Biochemist: Which surface of this STAS domain-containing protein does the antibody Fv cover? Here are the sequences, each chain numbered sequentially rather than by an antibody scheme.

Target: MIKTETLAGVVIFVIDTQRLDASNATAFHSQLSPLIKGHDRIILDFTSVEFMDSTGIGALVGVTKGKDTDARIAMCGLTPAVETIFKLLRMDMFFLVAADRSDAIALLEAS

Starting Fv: VH: QVQLVESGAEVKKPGSSVKVSCKASGGSFSLSIFSWVRQAPGRGLEWMGRFYPVVDFINYAQNFPGRVTITADKSTSTVYMELRSLTSDDTAVYYCARWLLETDKEVWGQGTMVTVSS VL: AIRMTQSPSTLSASVGDRVTITCRASQTVIKFLAWYQQKPGKAPKLLIYDASTLQSGVPSRFSGSGSGTEFTLTISSLQPDDFATYYCQQLNLLYEWTFGQGTRLEIK

A model of the two together, with the target as the first chain:
Amino acid sequence: MIKTETLAGVVIFVIDTQRLDASNATAFHSQLSPLIKGHDRIILDFTSVEFMDSTGIGALVGVTKGKDTDARIAMCGLTPAVETIFKLLRMDMFFLVAADRSDAIALLEAS
Amino acid sequence: QVQLVESGAEVKKPGSSVKVSCKASGGSFSLSIFSWVRQAPGRGLEWMGRFYPVVDFINYAQNFPGRVTITADKSTSTVYMELRSLTSDDTAVYYCARWLLETDKEVWGQGTMVTVSS
Amino acid sequence: AIRMTQSPSTLSASVGDRVTITCRASQTVIKFLAWYQQKPGKAPKLLIYDASTLQSGVPSRFSGSGSGTEFTLTISSLQPDDFATYYCQQLNLLYEWTFGQGTRLEIK
């Protein structure tokens, strides 16, 4: 459920599932956690994700906690439904979020 | 109203453990991020860890490797912090703090004095 | 963990002065920074979050600015009630929510 792309020194992990919830949170964590290590600049692309619940967000937080110490992560492509739960749980106050990949790349470069 | 009430002061011997409670009232327990913060006499604030219930996210400061455990009882809206293997350097006031995500307000407990002496 | 360094450690000023306290992060915390005031024997009180958002009930003489790694707390006209110790705290959820070492503001 994770597709990997590389662009200009940034790794992009495309979250290739329509839902991220209790039904696949463990699989999501198991697949993405080993991939996130060893990268300095990371984009998580949620464009395909149409639904998340608090279990899915918990798995996401768990994966990002395991990144290399100096690695930077941006999230992009939140659908309106996913953005709603992000705002409800106030994840937008605590994570770097961009509208799309271009904005995410720019944010990671500006640091 | 929104309050955090901590358990009472404790005097402990070196090598023992302490468990401080923090009872939350008002607001959504689940849509809160709880922190434990300590302050030694005359010293600055030291963050010990956090707990965000709704996403089941717990994180500990690396300065306390394996010594801190944060737990909660949702039925009583109480968060606990246990610090093990106490030394005199752990003598401090221990605060719980709560960030209420619905209102962007932060509330602190009154602090729990823990004195570690032989 | 992200190191948060405040300067100065102690600041003496007179009522009416403009006071600036700085906080530097060892790596970017974006805008996820808070400022606290603490008086002796009391719990800290949140003044500012998100670098520049003033908490409800905090006097408008307090303001915050900065992003990335450099942040400032400004008191535009110091009042007697502002004698306290001030702390910054980084709040990016990817890291420990570490505090700066504090700045003690003394009234001359």

Structural biologist: It covers a largely helical, hydrophobic patch that includes Ile57, Val61, Leu89, Met93 and Phe94, with Lys65 and Arg90 in adjoining loops. I mark antibody residues VH or VL, and the rest belong to the target. All the structures and binding outcomes we discuss come from computation, and none from measurement. Each mutant is compared with the parent, meaning the best design up to that point.

Biochemist: What does VL F32L do?

Structural biologist: VL Phe32, in CDR-L1, rests against Met93. Predicted binding is stronger with leucine, so this mutant becomes the parent. VL Leu32 keeps the Met93 contact, and VH Leu101 gains one with Leu89. The smaller hydrophobic side chain may let the neighbouring loops settle more comfortably.

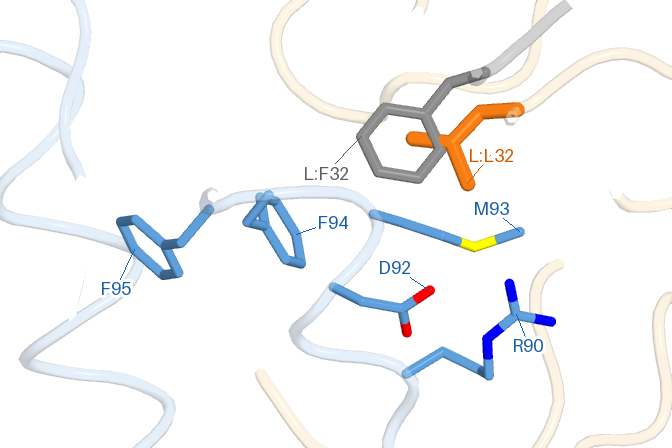
VL F32L, with the old side chain in gray, the new one in orange, and target residues including Arg90, Met93 and Phe94 in blue. Throughout, dashed lines are the polar contacts of just the one model drawn; the discussion ignores those that don't recur across predictions.

Biochemist: And VH I33V?

Structural biologist: VH Ile33, in CDR-H1, only grazes Met93. The change is predicted to weaken binding greatly, and isoleucine stays. The antibody sits differently on the target, with the valine just brushing Leu88. Such light contacts don't explain the loss, though the missing methyl group might help support the loops.

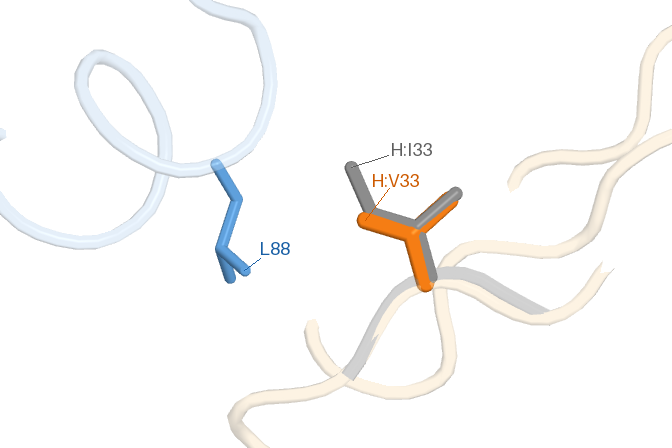
VH I33V, with the two antibodies superimposed, beside target Leu88.

Biochemist: What about VH D104E?

Structural biologist: VH Asp104, in CDR-H3, forms a salt bridge with Arg90. The modelled interaction gets much weaker, so the parent stands. Glutamate finds no lasting contact with the target, and the binding pose shifts. Since the charge is the same, the bridge probably depends on aspartate's shorter reach.

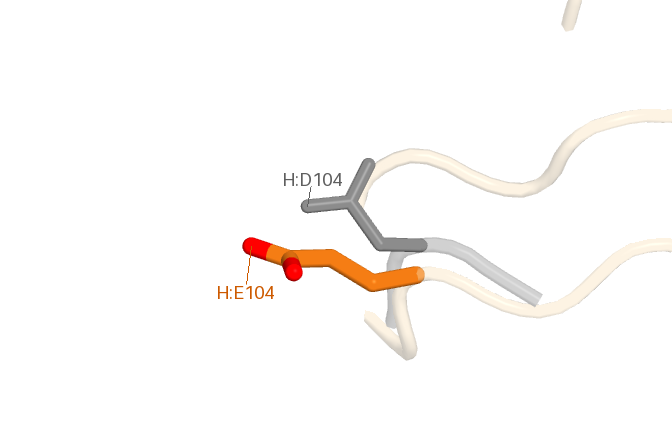
VH D104E, with the two antibodies superimposed and no target residue near enough to draw.

Biochemist: How does VL L94R fare?

Structural biologist: VL Leu94, in CDR-L3, lies against Thr64 and Phe94 in the parent. Arginine is expected to enhance affinity and is carried forward. It still touches the target's Phe94 and adds hydrogen bonds to the backbone of Thr69 and Ala71. Its long aliphatic stem seems to stand in for leucine while its tip reaches the carbonyls of a target loop.

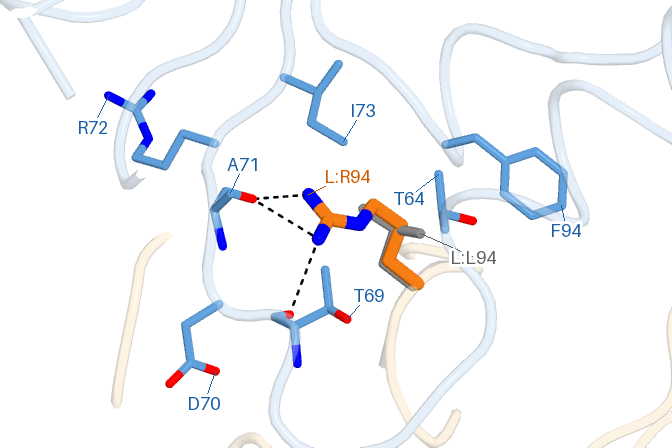
VL L94R among target residues including Thr64, Thr69, Ala71 and Phe94.

Biochemist: What happens with VH P53I?

Structural biologist: VH Pro53, in CDR-H2, has no persistent contact with the target. The change is predicted to be advantageous and joins the parent. Isoleucine makes no such contact either, but VL Arg94 now meets Thr64, and VL Trp97 meets Met93. The effect looks indirect: replacing proline may relax the loop backbone and adjust how the whole Fv sits.

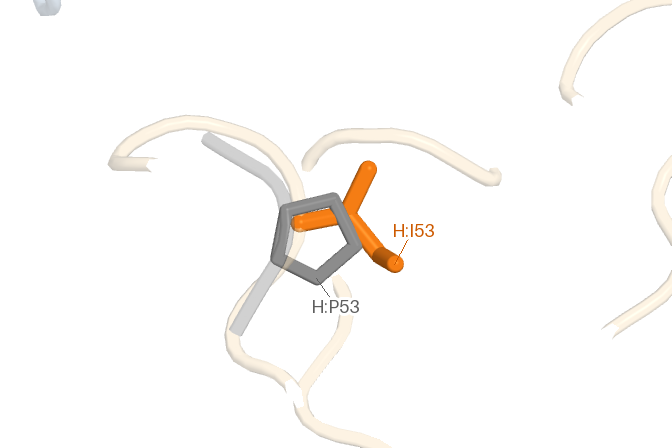
VH P53I, with no target residue within drawing distance.

Biochemist: And VL L32R?

Structural biologist: VL Leu32 leans on Met93. With arginine, predicted binding is far weaker, so leucine remains. The new side chain still reaches Met93 but brings a positive charge close to Arg90. VH Phe57 picks up Gly62, while VH Val54 loses Leu89, VL Arg94 loses Thr64 and VL Trp97 loses Met93. Repulsion plausibly unsettles packing across the interface.

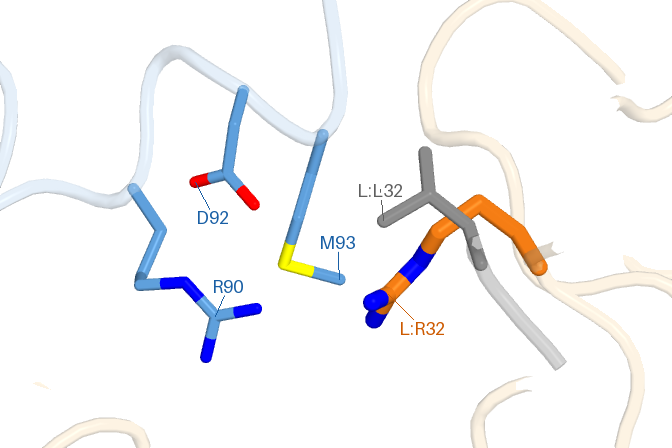
VL L32R with target Arg90, Asp92 and Met93.

Biochemist: What does VH Y52F do?

Structural biologist: VH Tyr52, in CDR-H2, hydrogen bonds to the Leu89 backbone and touches Phe94. Predicted binding is essentially unchanged, and the parent keeps tyrosine. Phenylalanine nestles against both Leu89 and Phe94, although VL Arg94 slips off Thr64. The ring appears to matter more than the hydroxyl, or its new packing makes up for the lost bond.

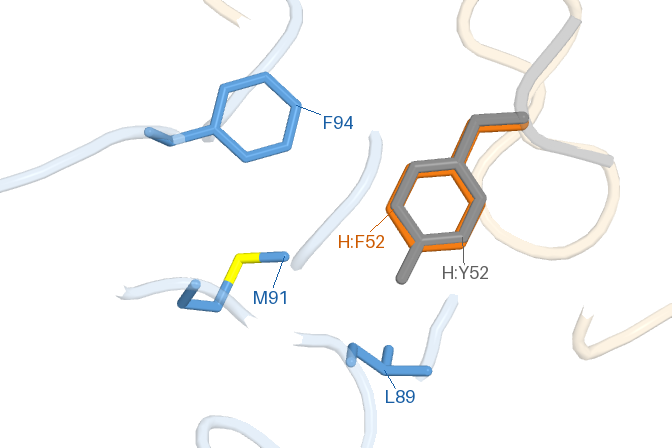
VH Y52F beside target Leu89, Met91 and Phe94.

Biochemist: How about VL K31N?

Structural biologist: VL Lys31, in CDR-L1, has no consistent partner on the target. The change is predicted to be tolerated, without a gain, and isn't adopted. Asparagine has no partner either, which probably explains why removing the charge matters so little.

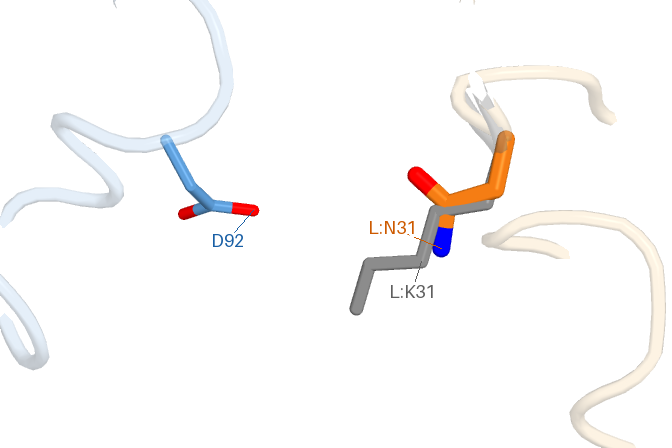
VL K31N with target Asp92.

Biochemist: And VH L101D?

Structural biologist: VH Leu101, in CDR-H3, sits against Leu89 and Arg90. Aspartate is expected to reduce affinity, so leucine stays. The new residue only skims Arg90, the salt bridge from VH Asp104 to Arg90 disappears, and VL Trp97 leaves Met93. An acid near an arginine is no guarantee of a salt bridge. Leucine's bulk may be what holds Arg90 in place for its existing partner.

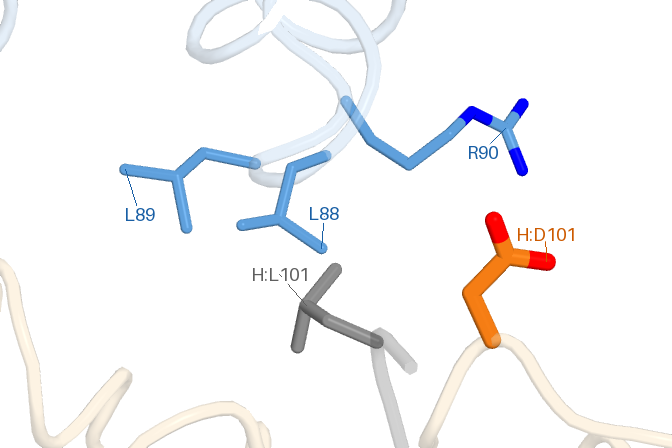
VH L101D next to target Leu88, Leu89 and Arg90.

Biochemist: What comes of VH F57R?

Structural biologist: VH Phe57, in CDR-H2, covers Val61, Lys65 and Phe94. The modelled interaction gets weaker, and the change is dropped. Arginine still contacts Val61 and Phe94, and hydrogen bonds to Thr64 and the Val61 backbone. VL Arg94 and VL Tyr95 also gain bonds to the backbone of Asp68 and Thr69, respectively. However, the backbone of VH Ile58 loses its bond to Lys65, VH Val55 leaves Ile57, and VL Arg94 leaves Thr64. The added polar contacts apparently cannot replace the fit around the aromatic ring.

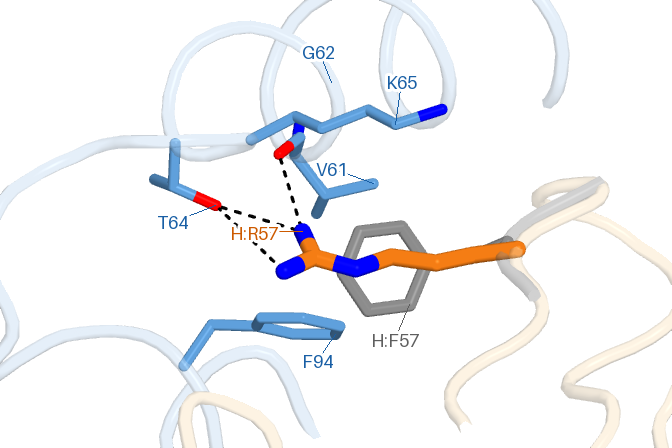
VH F57R among target residues including Val61, Thr64, Lys65 and Phe94.

Biochemist: What about VL Y95Q?

Structural biologist: VL Tyr95, in CDR-L3, hydrogen bonds to Asp70. Predicted binding stays about level, so the parent is retained. Glutamine touches and hydrogen bonds to Thr69 instead. Next door, VL Arg94 trades the backbone of Thr69 for that of Asp68 and loses Thr64. This looks like an exchange of contacts of similar worth.

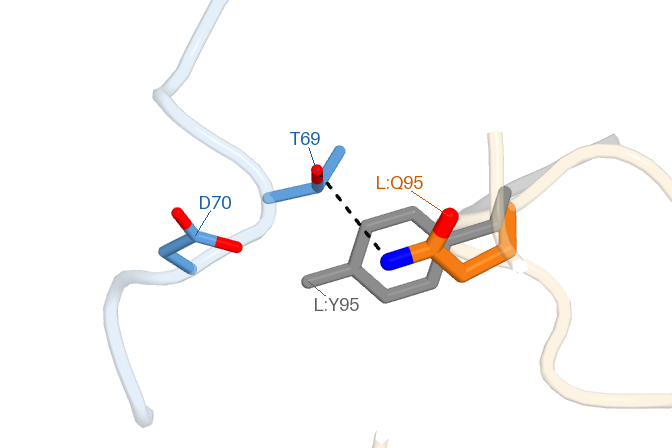
VL Y95Q beside target Thr69 and Asp70.

Biochemist: How does VL R94D fare?

Structural biologist: VL Arg94 lies along Thr64, Ile73 and Phe94 and bonds to the backbone of Thr69 and Ala71. The change is predicted to be damaging and is set aside. Aspartate makes a salt bridge with Lys67 but keeps none of those contacts, and VL Ile30 loses Leu96. It is probably too short and polar to pack here, and it cannot donate hydrogen bonds to carbonyls.

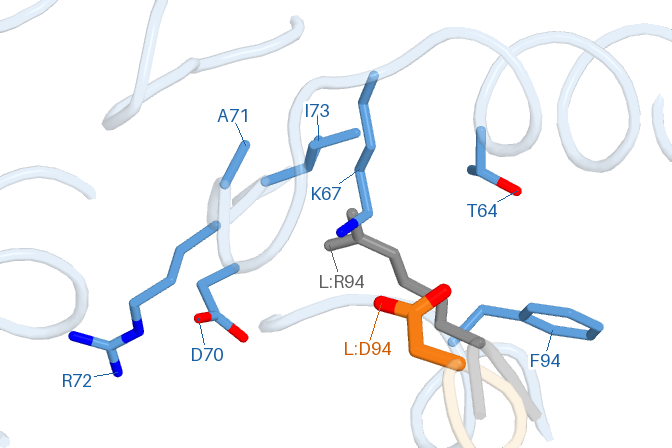
VL R94D among target residues including Thr64, Lys67, Ala71 and Phe94.

Biochemist: And VL L32K?

Structural biologist: The parent's VL Leu32 contacts Met93. Lysine is predicted to weaken binding and isn't kept. It retains Met93 and forms a salt bridge with Asp92, but it lies near Arg90, while VL Asp50 ends up near Asp92. As with arginine, like charges are the likely problem, and the salt bridge may be why the penalty is smaller here.

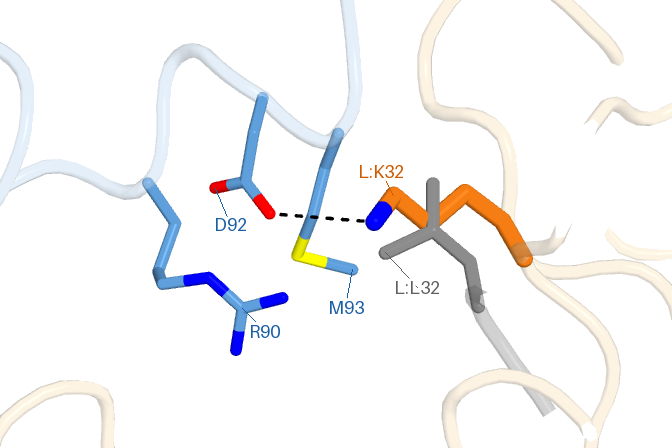
VL L32K with target Arg90, Asp92 and Met93.

Biochemist: What happens with VL R94H?

Structural biologist: VL Arg94 spans from Thr64, Ile73 and Phe94 to the backbone of Thr69 and Ala71. Predicted binding is weaker with histidine, so arginine stays. Histidine keeps Thr64 and Phe94 and bonds to the latter's backbone, but gives up Ile73 and both loop bonds. VL Tyr95 gains packing and a backbone bond at Thr69, while VH Phe57 loses Lys65. Together with leucine and aspartate, this suggests that the position rewards a hydrogen bond donor long enough to reach the loop backbone.

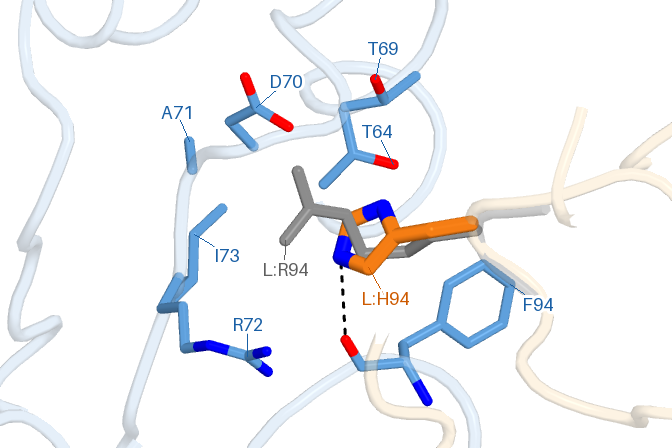
VL R94H among target residues including Thr64, Thr69, Ile73 and Phe94.

Biochemist: What does VL Y95R do?

Structural biologist: VL Tyr95 offers its hydrogen bond to Asp70. The modelled interaction is about as strong with arginine, and tyrosine remains. Arginine rests on Thr69 and bonds to its backbone, and VH Phe57 gains Gly62. As with glutamine, a different polar contact to this loop seems to serve equally well.

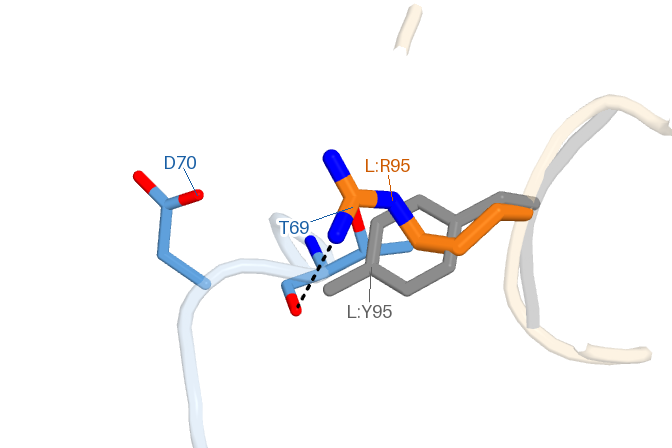
VL Y95R beside target Thr69 and Asp70.

Biochemist: Which design comes out best overall?

Structural biologist: The one carrying VL F32L, VL L94R and VH P53I. Its predicted binding is much stronger than that of the starting Fv, and its interface is modelled with confidence.

Its sequence: VH: QVQLVESGAEVKKPGSSVKVSCKASGGSFSLSIFSWVRQAPGRGLEWMGRFYIVVDFINYAQNFPGRVTITADKSTSTVYMELRSLTSDDTAVYYCARWLLETDKEVWGQGTMVTVSS VL: AIRMTQSPSTLSASVGDRVTITCRASQTVIKLLAWYQQKPGKAPKLLIYDASTLQSGVPSRFSGSGSGTEFTLTISSLQPDDFATYYCQQLNLRYEWTFGQGTRLEIK

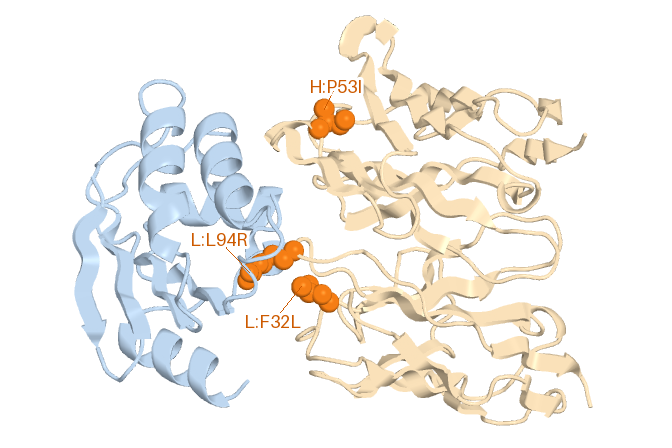
The whole final complex, with the target in pale blue, the antibody in pale orange, and the side chains from VL F32L, VL L94R and VH P53I as orange spheres.

Biochemist: So what does this target want from a binder?

Structural biologist: The predictions favor hydrophobic cover over Val61, Leu89, Met93 and Phe94, with aromatic rings at VH 52 and VH 57 and leucines at VH 101 and VL 32. Around that core, they favor polar side chains of the proper length. Arginine at VL 94 reaches the backbone of Thr69 and Ala71, and aspartate at VH 104 pairs with Arg90, as VL Asp50 also does in the best design. Isoleucine is preferred over valine at VH 33 and proline at VH 53, despite little direct contact, whereas VL 31 and VL 95 accept the polar alternatives tried.

They argue against a positive charge at VL 32, close to Arg90, against a longer acid at VH 104, and against a shorter side chain at VL 94. They also disfavor trading the hydrophobic contacts of VH 57 or VH 101 for charged groups. On this surface, a new hydrogen bond or salt bridge seems to help only when the surrounding fit survives.